# Tuning a minibinder against UPF0235 protein ADN00_00080

The binder covers a patch of β-strands and neighbouring loops on UPF0235 protein ADN00_00080, from Chloroflexota. This surface offers an exposed strand edge and hydrophobic side chains bordered by charged ones. All structures here are computed, and each effect on binding is a judgement drawn from how a structure prediction model rates the interface, with nothing measured.

Target sequence: MKSNSPKFKDGKTGVALTVRVTPRSKKNEIVEILDDGTLKIRLTAPPLEGRANKVLIQFLAEVLSVSESRIDIVAGETGRNKLVTIEDMDAKDLQARISLALGVKKD

Starting binder, 88 residues: GLSLEELARLLLAKLRRAGIDPKSLRAREPAGEPGVYEISISLPDFEVRIRDFPARQIFTFPASRDKDARERAKLMLRIAYKFLQSLQ

A model of the two together, with the target as the first chain:
């Protein structure tokens, strides 16, 4: 079902999602979607500011199959709860891509 | 808890203190989804929407190549995010 996105100057939209990051993990992975829609993510990066954020953007770009330039962290840059924006994506498309990423079956 | 009008008024006040003066800020309850709201914040050149509040907090905004518009949208999103987190 398509969401009814408002029209903007160039007809494009962006979407924001909340992310909770656990640094110093064994691998980069999406763990789960929390009850409020927050995406729980483990990252290998140390908790140093800038490094975890860079790794998060790289990981999300890979998982969601979008350019890193479309991803920005707009709140929580120094904390583990972050607000992330993705350009040229609506909420339905984001949900589908996250579901695909979580649907990679473990053996 | 806060009424929908009180929530809208408080958020508007926080935006104005940060130097953001929206043309309108509206909160509505979409038909068929009781207790779930959409908050729309309109400026002359873009609009930000927060959907499915409080069940989910999905934000939508214009994708713009204009750096100033992007920075204003980011500031609005940051303020709205912090406000909604303070409600729990």
């Amino acid at each position: 079902m398509k969401s009814n996105s408002p029209k903007f100057k160039d007809g494009k939209t962006g979407v924001a999602l909340t992310v909770r990051v656990t640094p110093r993990s064994k691998k980069n992975e999406i763990v789960e979607i929390l009850d409020d829609g927050t995406l729980k993510i483990r990252l290998t990066a140390p908790p140093l500011e800038g490094r975890a954020n860079k790794v998060l953007i790289q990981f999300l770009a890979e998982v969601l199959s979008v350019s890193e330039s479309r991803i920005d962290i707009v709140a929580g840059e120094t904390g583990r709860n972050k607000l992330v924006t993705i350009e040229d994506m609506d909420a339905k498309d984001l949900q589908a891509r996250i579901s695909l990423a979580l649907g990679v079956k473990k053996d | 808890g806060l009424s929908l009008e009180e929530l809208a008024r408080l958020l508007l006040a926080k935006l104005r203190r940060a130097g953001i003066d929206p043309k309108s800020l509206r909160a509505r309850e979409p038909a068929g989804e009781p207790g779930v709201y959409e908050i729309s914040i309109s400026l002359p050149d873009f609009e930000v929407r927060i959907r499915d509040f409080p069940a989910r907090q999905i934000f939508t905004f214009p994708a713009s190549r204009d750096k100033d518009a992007r920075e204003r949208a980011k500031l609005m999103l940051r303020i709205a995010y912090k406000f909604l987190q303070s409600l729990q």

The binder's fourth strand runs along the target's strand edge, with F59, F61 and A63 making backbone hydrogen bonds to target A16, G14 and K12, respectively. Binder P62 rests on target F8. From the binder's second helix, K74 forms a salt bridge with target D72, R78 hydrogen-bonds to the backbone of target V74, and Y81 lies against target T18, A75 and L83.

Each round mutates the working design, the best binder so far, and is compared with it.

## Round 1: F61W and R78K

F61W and R78K are predicted to be tolerated, and the working design stays as it is. The binder shifts, and the larger tryptophan sits against target T13 and G14, giving up the backbone bond to G14 and the packing on V15 and T85. Lysine loses arginine's bond to target V74. The contacts do not explain why these losses cost so little.

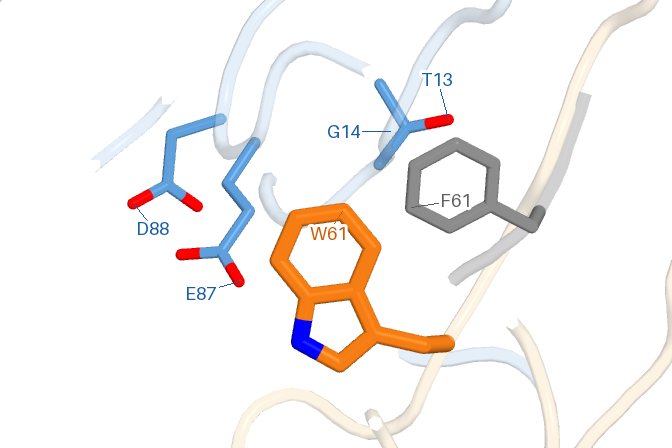
F61W near target T13, G14, E87 and D88, with the old binder laid onto the new pose, the old side chain gray, the new one orange and target residues blue. The close-ups each come from a single predicted structure, whose polar contacts are dashed; the text goes by what most predictions agree on, which may be fewer bonds.

## Round 2: A55I and R78I

With A55I and R78I, the modelled interaction gets weaker, and both are dropped. Loop residue A55 originally grazes target D35 and D36, but the variant cannot be placed reliably. Isoleucine cannot replace arginine's hydrogen bond to target V74 and may also suit the acidic loop poorly, so either mutation could be responsible.

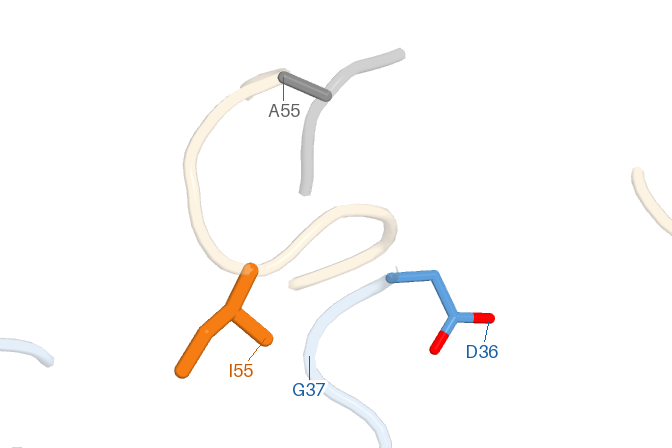
A55I near target D36 and G37, with the variant laid onto the earlier pose.

## Round 3: D45L and F61K

The pair D45L and F61K is predicted to be severely damaging and is discarded. No dependable binding arrangement emerges. Loop residue D45 has no lasting contact to lose, whereas F61 covers target G14, V15 and T85. Putting a charge on that largely nonpolar patch is the likelier cause, though it is not tested alone.

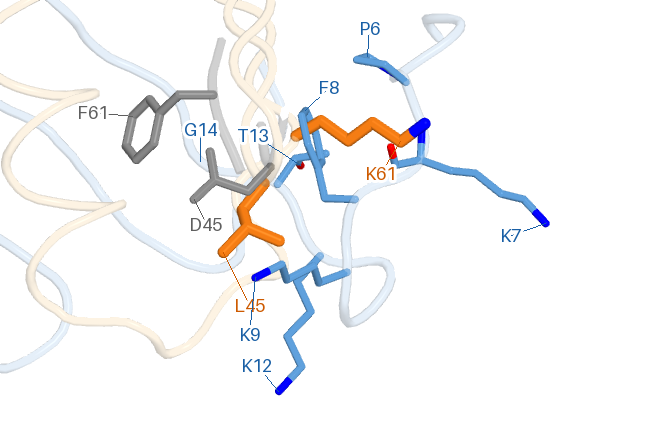
F61K and D45L laid onto the earlier pose, with target residues including F8, K12, T13 and G14.

## Round 4: D45H and F46V

D45H and F46V leave the modelled interaction about the same, so neither is kept. Binder position 45 still has no steady partner, and valine, on the third strand, loses only a faint touch on target F8. Both sites appear peripheral.

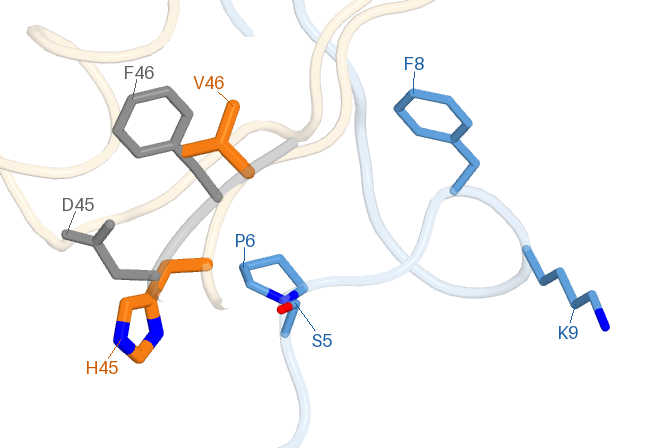
D45H and F46V with target S5, P6, F8 and K9.

## Round 5: A63F and L77A

Together, A63F and L77A are predicted to be damaging and are set aside. In the working design, A63 fits against target K12 and T13, while helix residue L77 skims target L83 and T85. Phenylalanine might crowd the paired strands, or alanine might leave the helix less supported, but the variant's placement is too uncertain to tell.

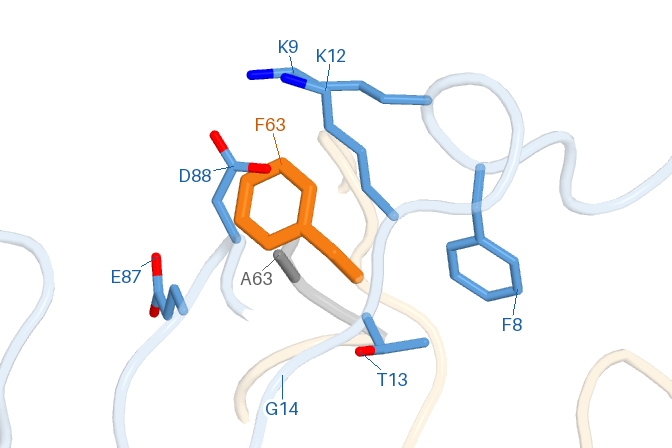
A63F with target residues including F8, K12, T13 and E87.

## Round 6: P62S

P62S makes the modelled interaction much stronger and enters the working design. Serine keeps the contact with target F8 and adds a hydrogen bond to target T13. Elsewhere, binder E47 settles against target K7 and F8, forming a salt bridge with K7, while binder A63 stops packing against target K12.

Proline lacks a backbone NH and fits poorly in most β-strands. The gain may therefore reflect a more regular strand as well as the new bond.

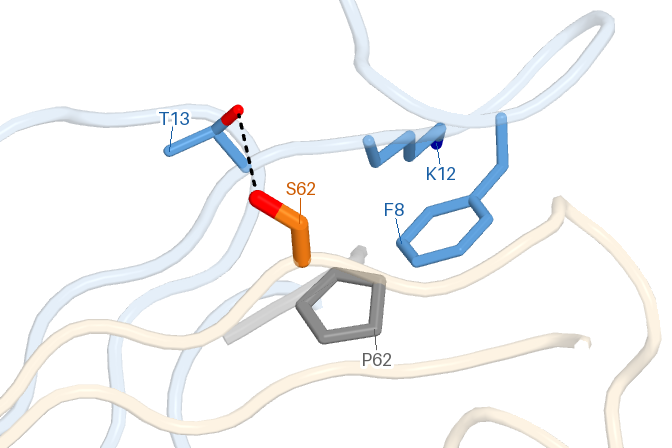
P62S with target F8, K12 and T13.

## Round 7: L43Y, D45E and A63S

L43Y, D45E and A63S are predicted to be tolerated, without changing the working design. Binder positions 43 and 45 still only brush target F8. Serine preserves the backbone bond to target K12, suggesting that another small residue fits at 63. Binder K74 gains contact with target T85 and E87, perhaps offset by binder E71 approaching the similarly negative E87.

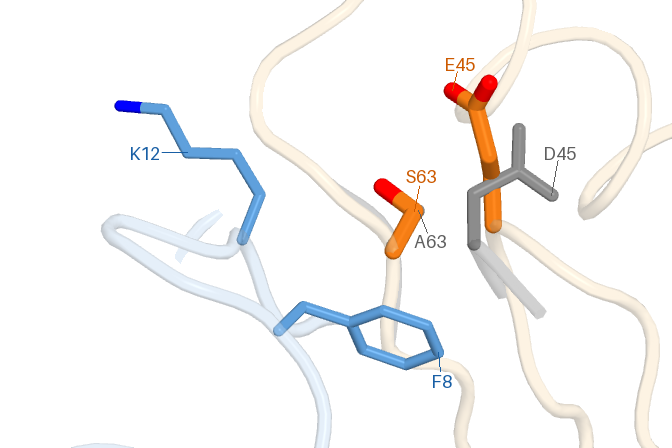
A63S and D45E with target F8 and K12.

## Round 8: A55N

The modelled interaction gets weaker with A55N, so alanine stays. Asparagine gains a backbone hydrogen bond to target D36, but the salt bridge between binder E47 and target K7 disappears. Engaging this loop may disturb the fit elsewhere, a reminder to judge a new bond alongside the rest of the interface.

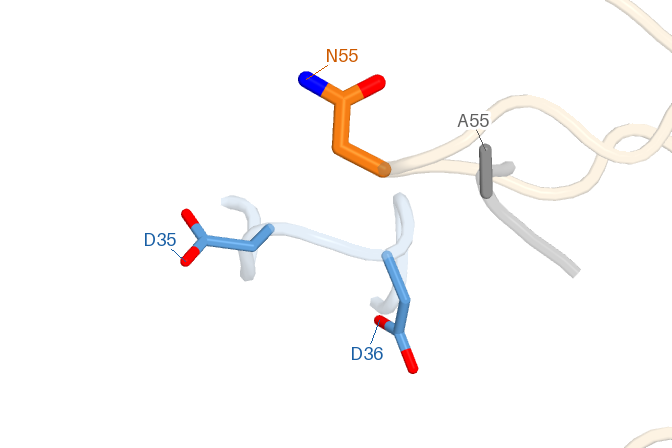
A55N with target D35 and D36.

## Round 9: S64K and Y81W

S64K and Y81W are predicted to be advantageous, and both are carried forward. Tryptophan retains tyrosine's contacts, extends over target G76, N81 and K82, and hydrogen-bonds to target T18. Its broad ring and NH group seem well matched to this partly polar surface.

In the loop after the fourth strand, K64 now leans on target F8 as binder E47 leaves that ring, and binder F61 reaches target T13. The contacts point toward tryptophan, but this round cannot divide the credit.

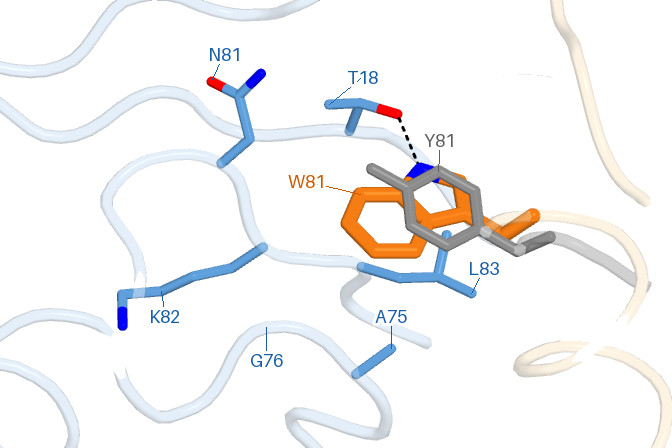
Y81W with target T18, A75, G76, N81, K82 and L83.

## Round 10: F46L

F46L has little effect on the modelled interaction and is not adopted. Leucine, like phenylalanine, only grazes target F8. Binder I58 gains contact with target A91 and Q95, without evident benefit.

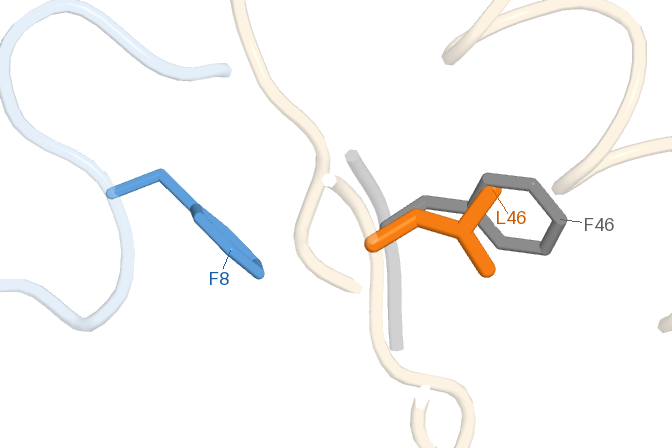
F46L with target F8.

## Round 11: P44E, I50V and K64S

Combining P44E, I50V and K64S is predicted to be damaging, and the working design stands. Serine gives up lysine's packing against target F8. Binder position 44 remains marginal and position 50 has no steady target contact, but either mutation could alter the binder's own shape, so the cause is unresolved.

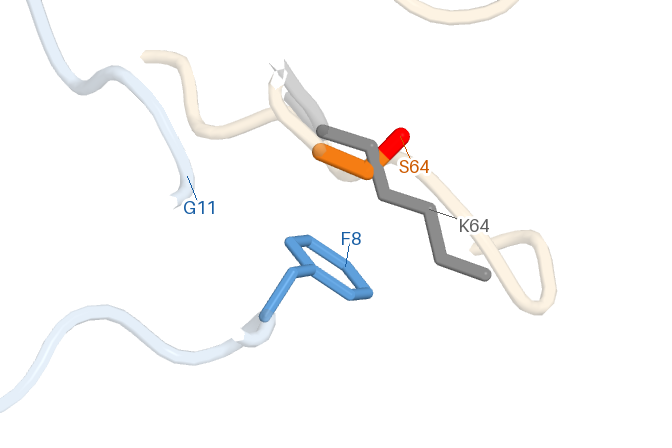
K64S with target F8 and G11.

## Round 12: F46A, R78K and Q85M

With F46A, R78K and Q85M, the modelled interaction gets stronger, and all three join the working design. Alanine still just brushes target F8. Lysine stays against target A75 but loses the bond to target V74, and methionine gives up light contact with target T18 and N81. Binder L77 now meets target A16, which may signal a better-seated helix, but the contacts offer no clear explanation.

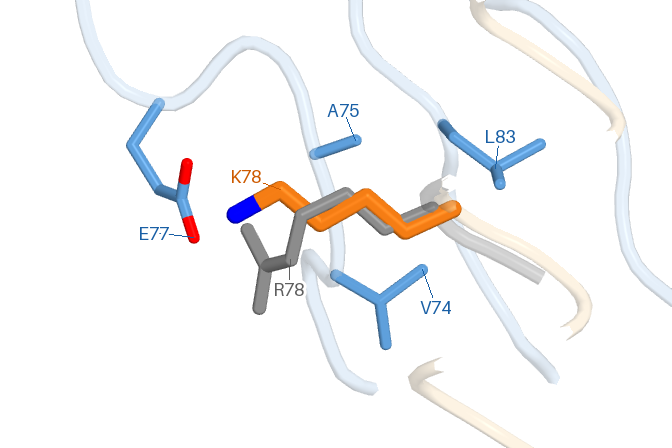
R78K with target V74, A75, E77 and L83.

## Round 13: R56A, I58M and R70M

R56A, I58M and R70M are predicted to be tolerated but are not retained. Removing the arginines costs a hydrogen bond from binder position 56 to target Q95 and a salt bridge from position 70 to target E87. In possible compensation, M58 contacts target A91, M70 contacts target K12, and binder K74 pairs with target E87.

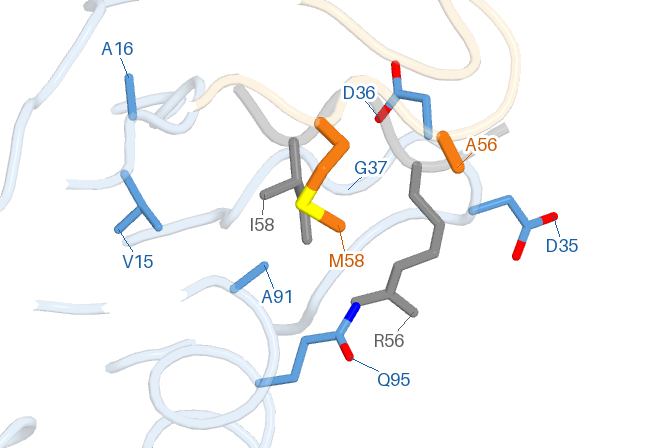
I58M and R56A with target residues including D36, A91 and Q95.

## Round 14: E47D and F59Y

The pair E47D and F59Y is predicted to be advantageous and is kept. On the third strand, the shorter aspartate trades a salt bridge with target K7 for packing against K7 and F8. Tyrosine preserves phenylalanine's backbone bond and packing with target A16. A closer fit at the target's N-terminal loop is plausible, although neither mutation is tested separately.

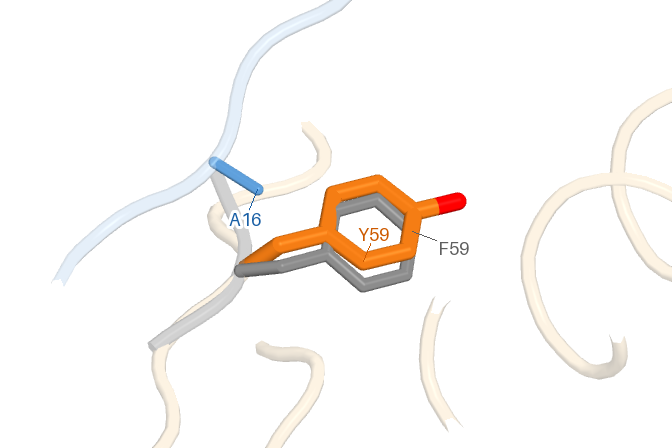
F59Y with target A16.

## Round 15: R56I and K64L

R56I and K64L weaken the modelled interaction and are dropped. Leucine maintains contact with target F8. Where arginine skims target D35 to G37, isoleucine rests on target I33. Binder F53 gains contact with target A91 and Q95, and binder Q57 a backbone bond to target G37, but binder K78 leaves target A75. The loop's new grip may come at the helix's expense.

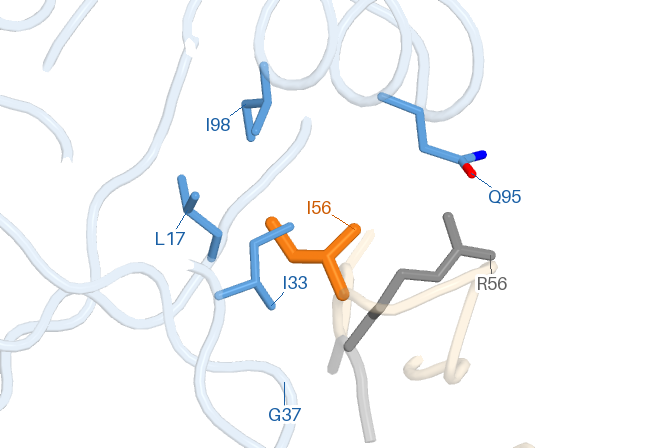
R56I with target L17, I33, G37, Q95 and I98, with the old binder laid onto the new pose.

## Round 16: K64A

K64A is predicted to be tolerated, and lysine remains in the working design. Alanine only grazes target F8 and G11, so lysine's packing on F8 appears dispensable here. That strengthens the case for Y81W in round 9 and cautions against blaming the lost F8 contact in round 11.

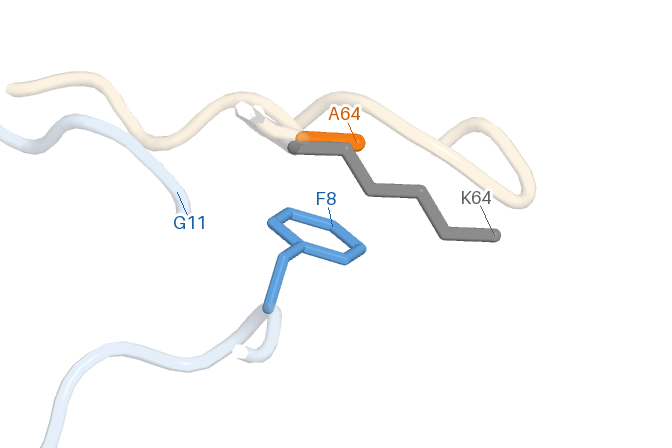
K64A with target F8 and G11.

## Round 17: R56I and A63L

The modelled interaction gets weaker with R56I and A63L, and neither is kept. Isoleucine again meets target I33, with similar gains around the loop. Leucine keeps the backbone bond to target K12 and packs against it, but binder S62 loses its packing on target T13. R56I is suspect because it appears in both this variant and that of round 15, though bulk at 63 may also contribute.

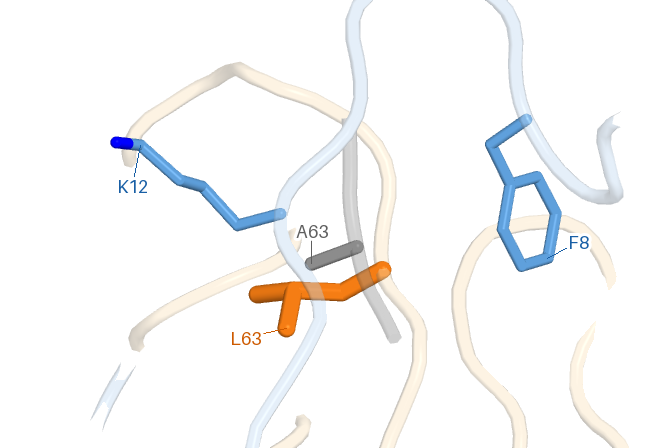
A63L with target F8 and K12.

## Round 18: F61L and W81N

F61L and W81N are predicted to be damaging, so both aromatic residues stay. Leucine retains the backbone bond and most of the packing, losing target T13. Asparagine keeps only target L83, giving up the bond to target T18 and contact with target A75, N81 and K82. Binder R49 also approaches the similarly positive target K7. The shrunken footprint at binder position 81 seems the likeliest cause.

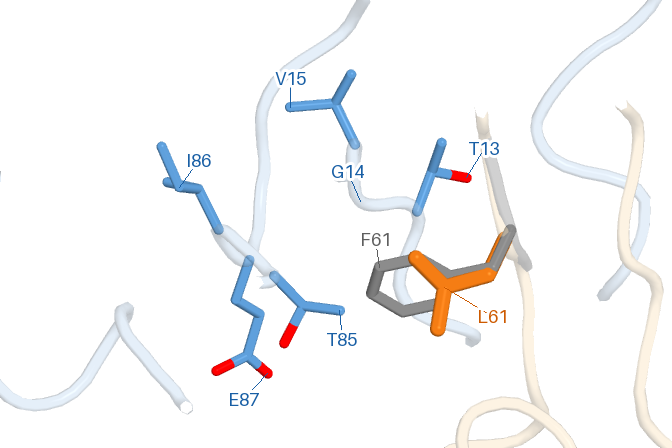
F61L with target T13, G14, V15, T85, I86 and E87.

## The resulting design

The best design is the one from round 14, carrying F46A, E47D, F59Y, P62S, S64K, R78K, Y81W and Q85M. Its modelled interaction is much stronger than the starting binder's, and its interface is predicted with confidence.

Final sequence: GLSLEELARLLLAKLRRAGIDPKSLRAREPAGEPGVYEISISLPDADVRIRDFPARQIYTFSAKRDKDARERAKLMLKIAWKFLMSLQ

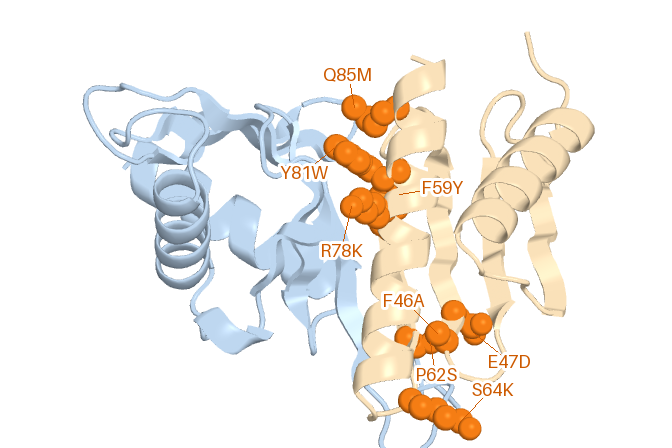
The whole final complex, with the target pale blue, the binder pale orange and side chains that differ from the start as orange spheres.

## What this target wants from a binder

The predictions favor a binder strand whose positions 59, 61 and 63 pair with the backbone of target A16, G14 and K12. Aromatic residues suit 59 and 61, and small ones suit 63. Serine in place of proline at 62, beside target F8 and T13, is the clearest individual gain. Nearby, the favored design sets aspartate 47 against target K7 and F8.

On the binder's helix, the predictions favor tryptophan at 81, spanning target T18, A75 and L83. Positive residues at 70 and 74 meet target E87 and D72, although the charge at 70 appears replaceable, while L77 and K78 rest on target A16 and A75.

The predictions argue against asparagine at binder position 55. Less certainly, because these mutations come in combinations, they disfavor lysine at 61, bulky residues at 63, isoleucine at 55, 56 or 78, and a small polar residue at 81.